A proline, set in a loop just after an aspartate and shortly before an exposed methionine and leucine, marks this site on a phage tail fiber protein from Bosea sp. Root670. The binder is a nanobody, numbered sequentially along its chain rather than by an antibody convention. All structures and changes in binding described here are computed, and none has been measured.

The target sequence, which may be one domain of the protein, is: MANLTSYARKKLGDHLVGHAAWTMPSPVYLALFTADPGLSGSFAAEVAGGDYARVNISAALSDADPTSGLIVNSTIITFPTPSASWGVVSHVGLCDAAAAGNLLTRQPLSVARLISSGDPFMLLEGQIQFSFA

The starting nanobody is: EVQLVESGGGLVQTGDSLRLSCAASGSLSGNNVMAWFRQAPGKQRELVARVTYDGDTDYADFAKVRFTISRDTAKQTVYLQMSSLRPEDTAVYYCAVYTTSGEYWGQGTQVTVSS

The two are predicted to dock like this:
């Protein structure tokens, strides 16, 4: 289950009640974290170095289910091959930019993973899920 | 614990074909992905091809025409059929299995293509 950040909660809330429009983020990116980025959406624990880059996952995400609101990654998400250890990745988050920007959601991985130099990392279909209901 | 054993590597000539096999021992959970990666000297490990539990395949651009991945789910075995081999295909080829709880790697098998 993904948890919205304070940024996303305010943008969505203000949009829904007609107080401020929120432009659709496009594309959206998946970021990796070694600790929970928290409600504030801090990037302090985002992986850095070792050829790490966020991955554009706009095409990997399903439409929202009209009944449940569930969104899943319907394709495998593959990160660049690390050129140095990325550490123990415990959380992922959806971002509105390839660098900097805002964290929209965050969620723990089911199992934290040590991502070693040279070992490609991928997330399988259905491992990333969002629900707003 | 899952262990992967690759086989089928070796020294071949330009233009030859070669078939790699990788068998997984132990229990694989659910919706796993089996894959082949390669690492040439001085280069990073790169994806060659992958196949999902449902049989959907995906290939790196360099492999799309010349290589075919397949799997035998009952034997927990993945294959890479390589044809029209070139010297630039020389690398250690690694088998990998990705599951929702983690990933497993083989020790690699050397493929050397002489000109």
């Amino acid at each position: 289950m993904a948890n919205l950040t304070s940024y996303a909660r305010k943008k969505l809330g203000d949009h829904l009640v007609g107080h401020a429009a929120w432009t659709m983020p496009s594309p959206v990116y998946l970021a990796l974290f070694t600790a929970d980025p928290g409600l504030s959406g801090s990037f302090a624990a985002e992986v850095a170095g070792g050829d790490y880059a966020r991955v554009n996952i706009s095409a990997a995400l399903s439409d929202a289910d009209p009944t449940s609101g569930l969104i899943v990654n319907s394709t495998i998400i593959t990160f660049p091959t690390p050129s140095a250890s990325w550490g123990v990745v415990s959380h992922v988050g959806l971002c509105d930019a390839a660098a900097a920007g805002n964290l929209l959601t965050r969620q723990p991985l089911s199992v934290a993973r040590l991502i070693s130099s040279g070992d490609p990392f991928m997330l399988l279909e259905g491992q990333i899920q969002f629900s707003f209901a | 614990e899952v262990q992967l054993v690759e086989s089928g590597g070796g020294l071949v000539q330009t233009g030859d074909s070669l078939r790699l096999s990788c068998a997984a021992s132990g229990s694989l959970s659910g919706n796993n992905v089996m894959a082949w990666f390669r690492q040439a000297p001085g280069k990073q490990r790169e994806l060659v091809a992958r196949v999902t539990y449902d049989g959907d395949t995906d290939y790196a651009d360099f492999a799309k025409v010349r290589f075919t991945i397949s799997r035998d789910t009952a034997k927990q075995t993945v294959y890479l059929q390589m044809s029209s081999l070139r010297p630039e295909d020389t690398a250690v080829y690694y088998c990998a299995v990705y599951t929702t709880s983690g990933e497993y790697w083989g020790q690699g098998t050397q493929v050397t293509v002489s000109s």

That proline, P120, meets the binder's F37, R45, Y98 and W105. Nearby, the target's I76, M122 and L124 offer nonpolar surface, while R113, D119 and E125 bring charge. The starting nanobody is the first working design.

Trial 1 makes the replacement E103H in the binder's CDR3, where the glutamate forms a salt bridge with the target's R113. The variant ranks better and becomes the working design. H103 lies against the target's D119 and hydrogen-bonds to it, as the binder's W105 now does too, although Y98 loses touch with L124. With an aspartate so close, a ring that can donate a hydrogen bond probably fits better than another negative charge.

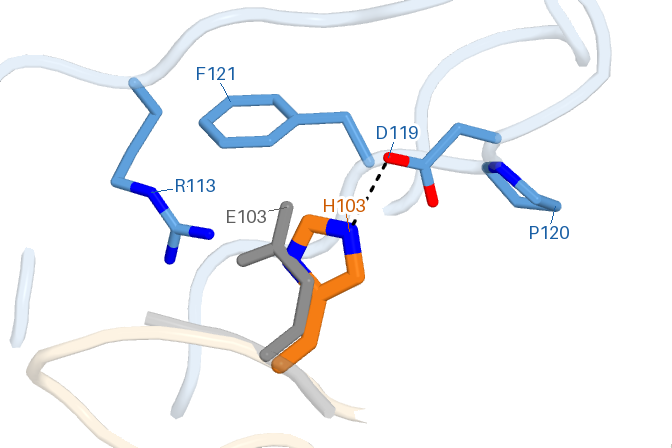
E103H is shown with the old side chain in gray, the new one in orange, and the target's R113, D119 and P120 in blue. In every panel, a dashed line is a polar contact in that particular model; the text goes by what most predictions agree on, which may be fewer bonds.

Trial 2 combines D56K in CDR2 with G102A in CDR3. D56 sits near the like charge of the target's E125, and G102 only grazes R113. The pair is predicted to bind better, and both are kept. K56 forms a salt bridge with E125, while A102 still just brushes R113. Elsewhere the binder's Y98 gains a hydrogen bond to D119, and S101 meets V111. Turning repulsion into attraction is the likely benefit, though the two replacements are not separated.

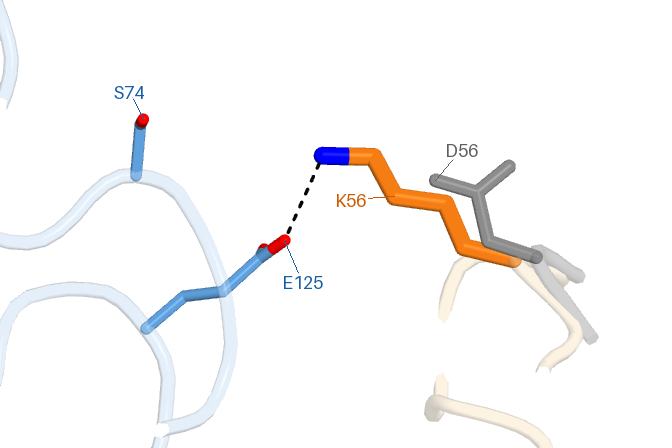
D56K is shown beside the target's S74 and E125.

Trial 3 pairs N32R in CDR1 with Y98D in CDR3. N32 skims the target's L124, whereas Y98 rests on M122 and hydrogen-bonds to D119 and the P120 backbone. This variant ranks far worse and is discarded. It cannot be placed reliably on the target, so its contacts are unknown. An aspartate would remove the aromatic surface and bring negative charge toward D119, but the arginine may also contribute.

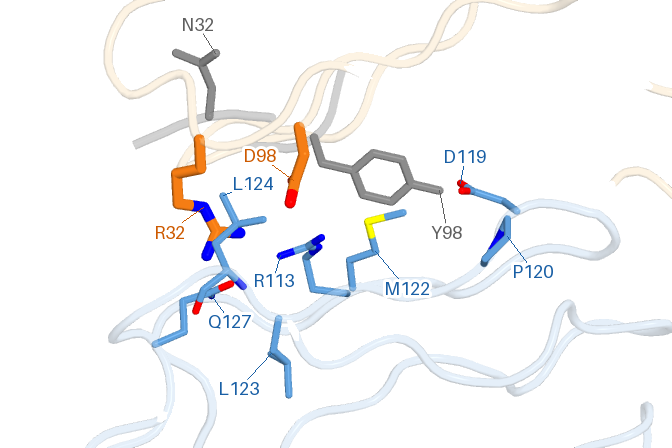
Y98D and N32R, laid onto the earlier design's pose, appear with the target's D119, P120, M122 and L124.

In trial 4, K56H alters the lysine paired with the target's E125, and A102H the alanine at the edge of R113. Predicted binding is worse, so the working design stands. Neither histidine finds a steady partner, and the binder also loses N31's contact with L124 and S101's backbone bond to R113. Histidine is shorter than lysine and mostly uncharged, which makes the missing salt bridge a plausible part of the cost.

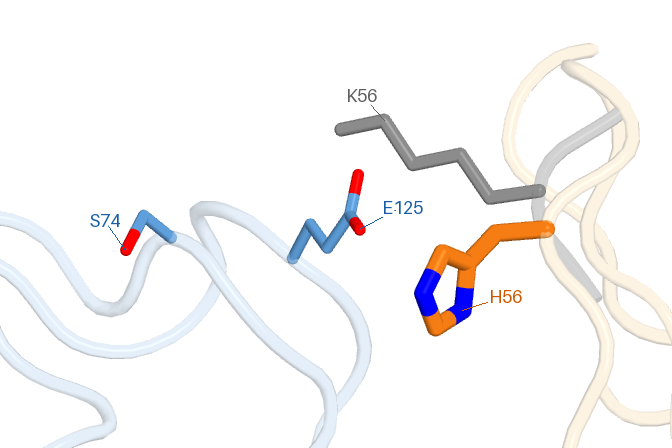
K56H is shown with the target's S74 and E125.

Trial 5 introduces N32Y, R50E and Y98M. The binder's R50, in CDR2, lies across the target's I76 and M122 and hydrogen-bonds to T78. N32 is marginal to L124, and Y98 engages D119, P120 and M122. The combination ranks far worse and is dropped. No trustworthy binding geometry emerges. Methionine cannot make the hydrogen bonds of a tyrosine hydroxyl, but any of the replacements could be responsible.

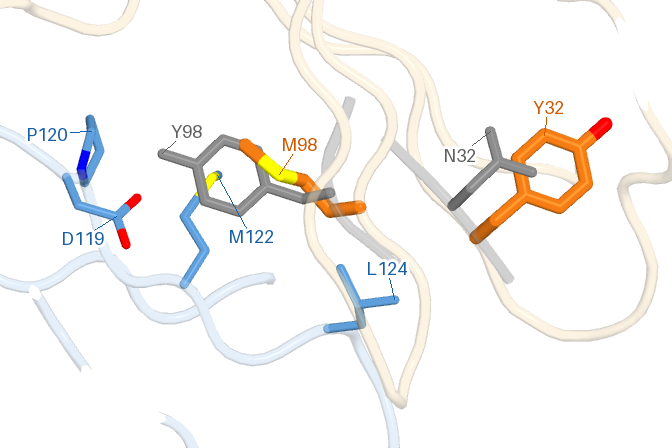
Y98M and N32Y are shown with the target's D119, P120, M122 and L124.

Trial 6 makes R50Q alone, changing the arginine that reaches the target's I76, T78 and M122. It ranks worse, and arginine stays. Q50 makes only glancing contact with I76 and M122 and has no bond to T78. The binder's Y98 loses its bond to D119, and S101 its backbone bond to R113, although D54 is no longer close to the like charge of E125. Glutamine may give up arginine's contacts without enough in return.

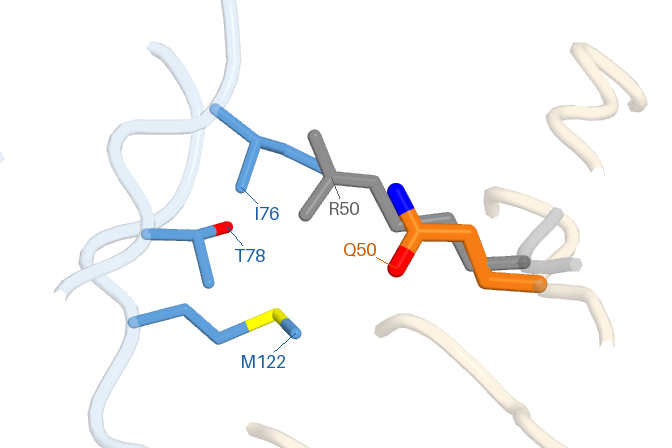
R50Q is shown with the target's I76, T78 and M122.

Trial 7 joins T52W in CDR2 to T100H in CDR3. T52 scarcely reaches the target's I76, while T100 leans on Q127 and forms a backbone hydrogen bond with it. The variant is predicted to bind far worse and is set aside. Its position on the target is uncertain. Either ring might crowd a space that accommodates threonine, but there are no contacts to confirm this.

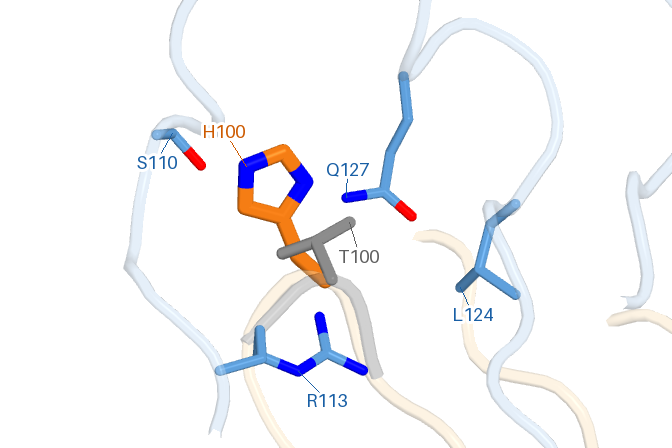
T100H, laid onto the earlier design's pose, appears with the target's S110, R113, L124 and Q127.

Trial 8 tests V33M in CDR1, where valine sits against the target's L124. The ranking is essentially unchanged, and valine is retained. M33 keeps the L124 contact, while the binder's R50 slips off M122 and Y98 loses its bond to D119. A flexible nonpolar chain seems to do the same job without adding anything.

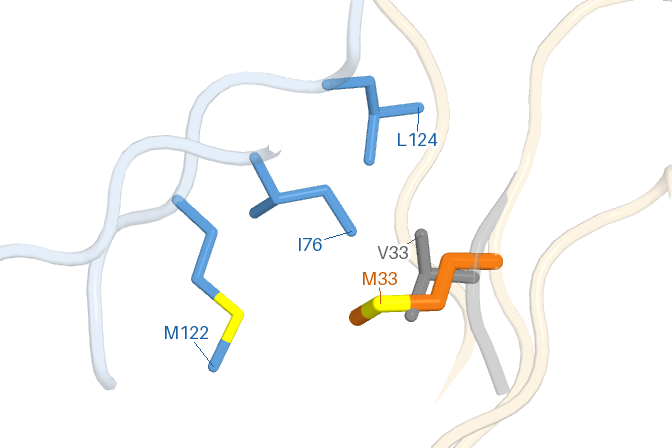
V33M is shown with the target's I76, M122 and L124.

Trial 9 brings together R50L, Y98I and T100M. These replace the arginine at the target's I76, T78 and M122, the tyrosine at D119, P120 and M122, and the threonine at Q127. The result ranks worse and is not kept. L50 touches I76, I98 meets M122 and L124, and M100 preserves the Q127 contacts. The hydrogen bonds from positions 50 and 98 disappear, and H103 leaves D119 for the P120 backbone. Nonpolar contact apparently fails to repay the lost polar interactions, even with a new backbone bond between the binder's R45 and the target's T81.

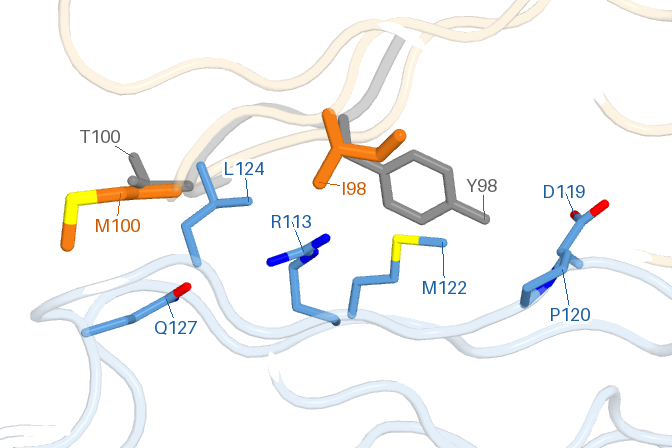
Y98I and T100M are shown with the target's D119, P120, M122, L124 and Q127.

Trial 10 makes R50S, again removing the arginine that spans the target's I76, T78 and M122. This variant ranks better and takes over as the working design. S50 only brushes I76, but the binder's V33 now reaches M122 and R45 gains a backbone bond to T81. Y98 loses its bond to D119, and W105 no longer presses against that residue. Since glutamine also sheds arginine's contacts yet ranks worse, serine's small size may let the surrounding surfaces settle together. The local contacts alone do not explain the gain.

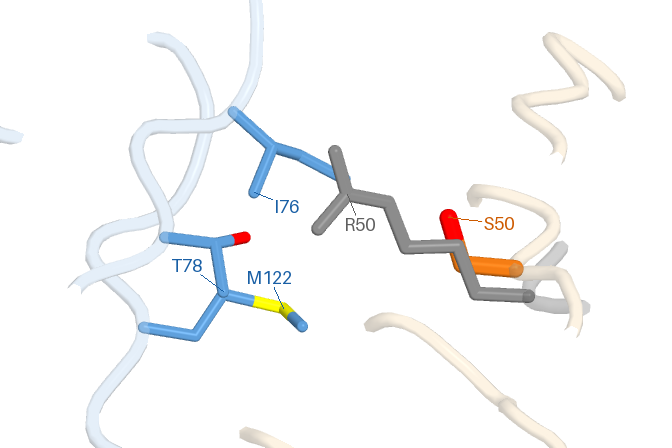
R50S is shown with the target's I76, T78 and M122.

Trial 11 applies T100I to the threonine that lies against the target's Q127 and bonds to it through the backbone. Predicted binding stays about level, and threonine remains. I100 preserves both interactions. Isoleucine shares threonine's branched shape but lacks its hydroxyl, suggesting that the hydroxyl matters little here.

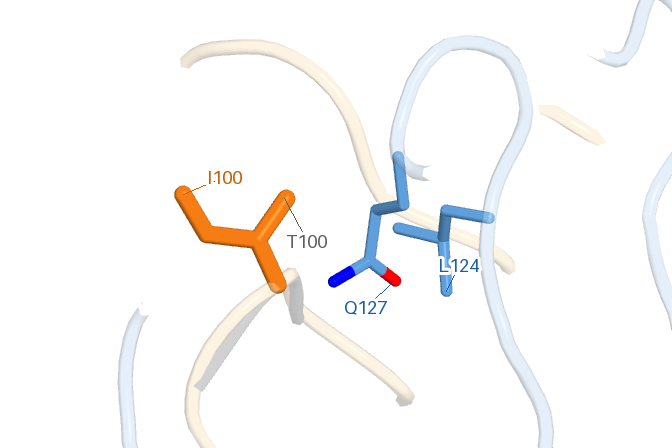
T100I is shown with the target's L124 and Q127.

Trial 12 changes CDR3 with Y98I, T100Q and S101P. Y98 contacts the target's P120 and M122, T100 holds Q127, and S101 touches V111 while making a backbone bond to R113. The variant ranks far worse and is abandoned. No dependable pose is found. Proline restricts the backbone and lacks an amide hydrogen, so it could distort the loop, but its effect cannot be separated from the other replacements.

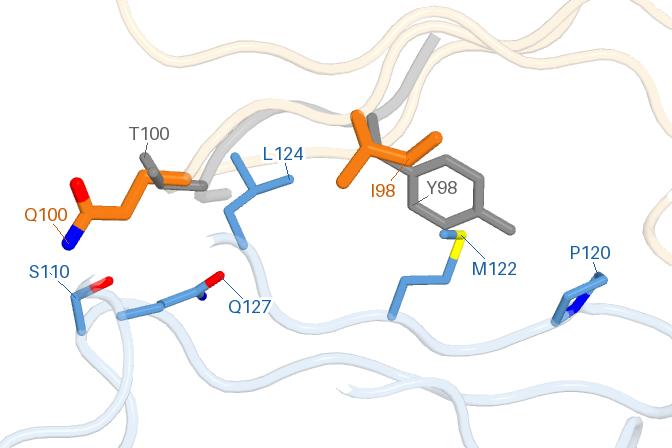
T100Q and Y98I are shown with the target's P120, M122, L124 and Q127.

Trial 13 tests V33Y, at a valine now nestled among the target's I76, M122 and L124. Binding is predicted to be far worse, and valine stays. The variant has no well-defined placement on the target. Because methionine was tolerated here, albeit before R50S, the likely difficulty is fitting a broad, rigid ring with a polar tip into this nonpolar patch.

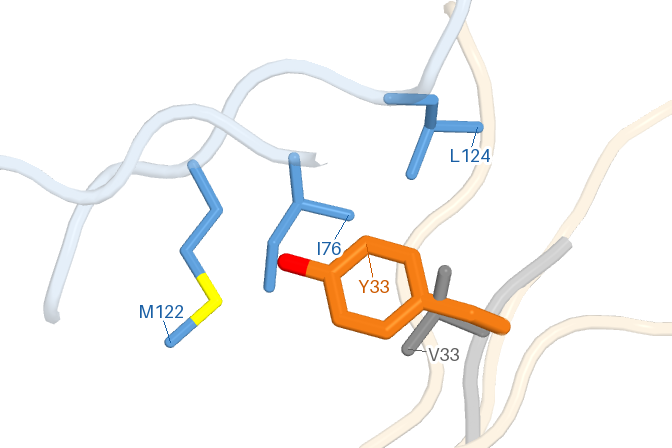
V33Y is shown with the target's I76, M122 and L124.

In trial 14, S101E replaces the serine that touches the target's V111 and forms a backbone bond with R113. The variant ranks about the same and is not adopted. E101 keeps the V111 contact but loses the bond, and the binder's framework residue Q44 gains contact with S83. The position evidently tolerates an acid, though glutamate forms no salt bridge with R113.

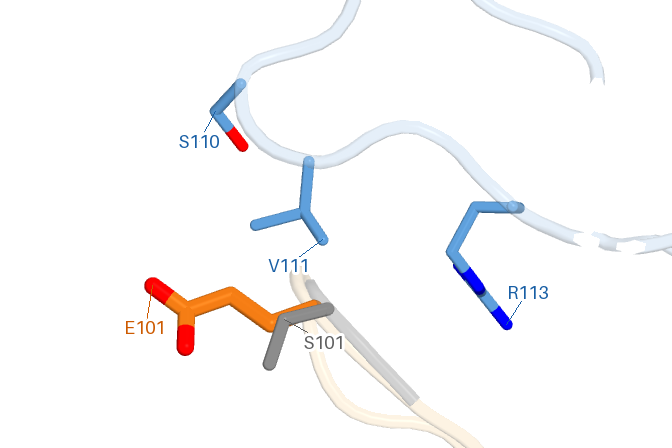
S101E is shown with the target's S110, V111 and R113.

Trial 15 combines D54A in CDR2 with T99E and S101D in CDR3. D54 lies near the like charge of the target's E125, T99 grazes R113 and L124, and S101 contacts V111 and R113. The variant ranks better, and all three enter the working design. A54 has no steady contact, E99 just reaches L124, and D101 hydrogen-bonds to S110 while staying against V111. The binder's K56 adds a bond to the S74 backbone and Q44 meets S83, while N31 leaves L124 and V33 leaves I76. Relieved repulsion and the new hydrogen bonds are plausible contributors, but their shares are unknown.

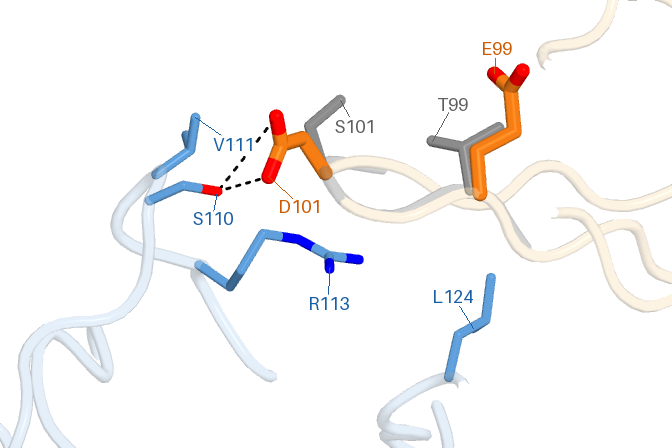
S101D and T99E are shown with the target's S110, V111, R113 and L124.

Trial 16 makes E99T, T100S and A102P. E99 and A102 lightly touch the target's L124 and R113 respectively, and T100 both rests on and bonds to Q127. The variant ranks far worse, leaving the working design intact. T99 still skims L124. S100 forms backbone bonds with R113 and Q127 but loses the close fit against Q127, P102 has no steady contact, and D101 loses its bond to S110. A smaller side chain beside a stiffened backbone may reshape the loop, though no single replacement can be blamed.

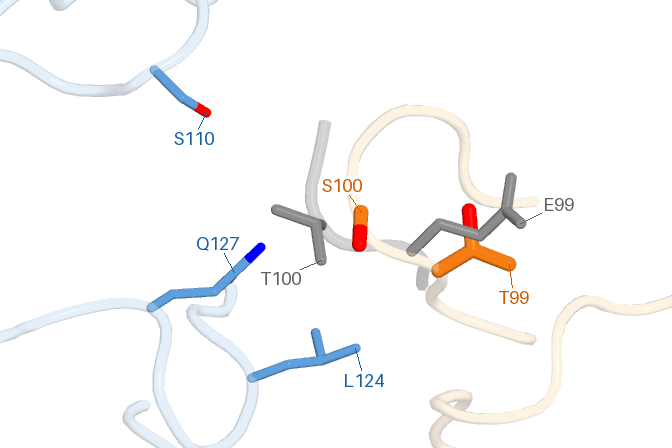
T100S and E99T are shown with the target's S110, L124 and Q127.

Trial 17 tests Y98W alone, at the tyrosine that lies on the target's M122 and hydrogen-bonds to the P120 backbone. It is predicted to bind far worse, and tyrosine is kept. W98 contacts P120 and M122 but lacks the hydrogen bond. The binder's V33 shifts from M122 to I76, and Q44 loses T81 and S83. Aromatic surface alone seems insufficient, and the larger ring may also displace neighboring contacts.

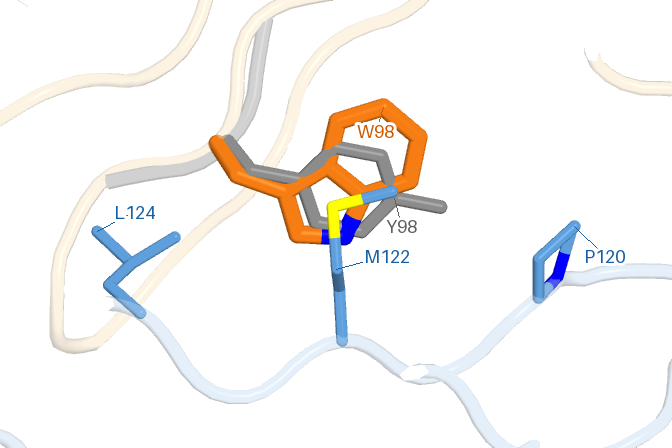
Y98W is shown with the target's P120, M122 and L124.

The best design overall is the one from trial 15, carrying R50S, D54A, D56K, T99E, S101D, G102A and E103H. It ranks far better than the start, and its modelled interface is moderately confident.

Its sequence is: EVQLVESGGGLVQTGDSLRLSCAASGSLSGNNVMAWFRQAPGKQRELVASVTYAGKTDYADFAKVRFTISRDTAKQTVYLQMSSLRPEDTAVYYCAVYETDAHYWGQGTQVTVSS

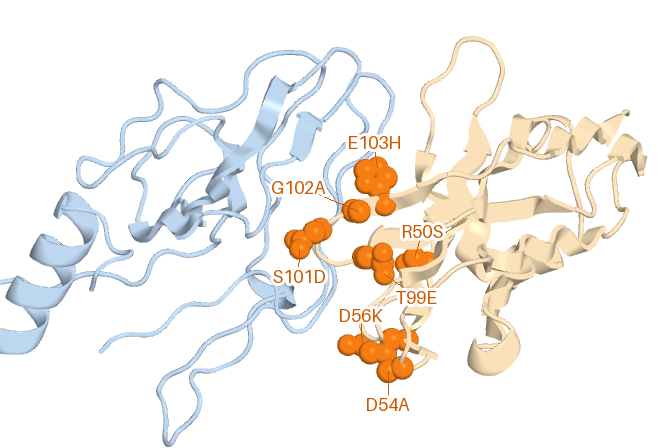
The final complex is shown with the target in pale blue, the binder in pale orange, and side chains that differ from the start as orange spheres.

The predictions favor a binder that surrounds the target's P120 with F37, W105 and Y98, with the tyrosine also bonding to the proline's backbone and covering M122. Every variant lacking Y98 ranks worse, although only tryptophan is tested alone. The target's M122 and L124 suit valine or methionine at binder position 33, and a small serine is preferred at 50. Threonine or isoleucine serves at 100, where the backbone holds Q127.

Around this core, the predictions favor histidine at 103 to hydrogen-bond with the target's D119 and R113. With less certainty, because they arrive alongside other replacements, they favor lysine at 56 facing E125, no acid at 54, and aspartate at 101 beside S110. They argue against tyrosine at 33, glutamine at 50 and tryptophan at 98 and, more tentatively, against acids near E125 and proline at 101 or 102.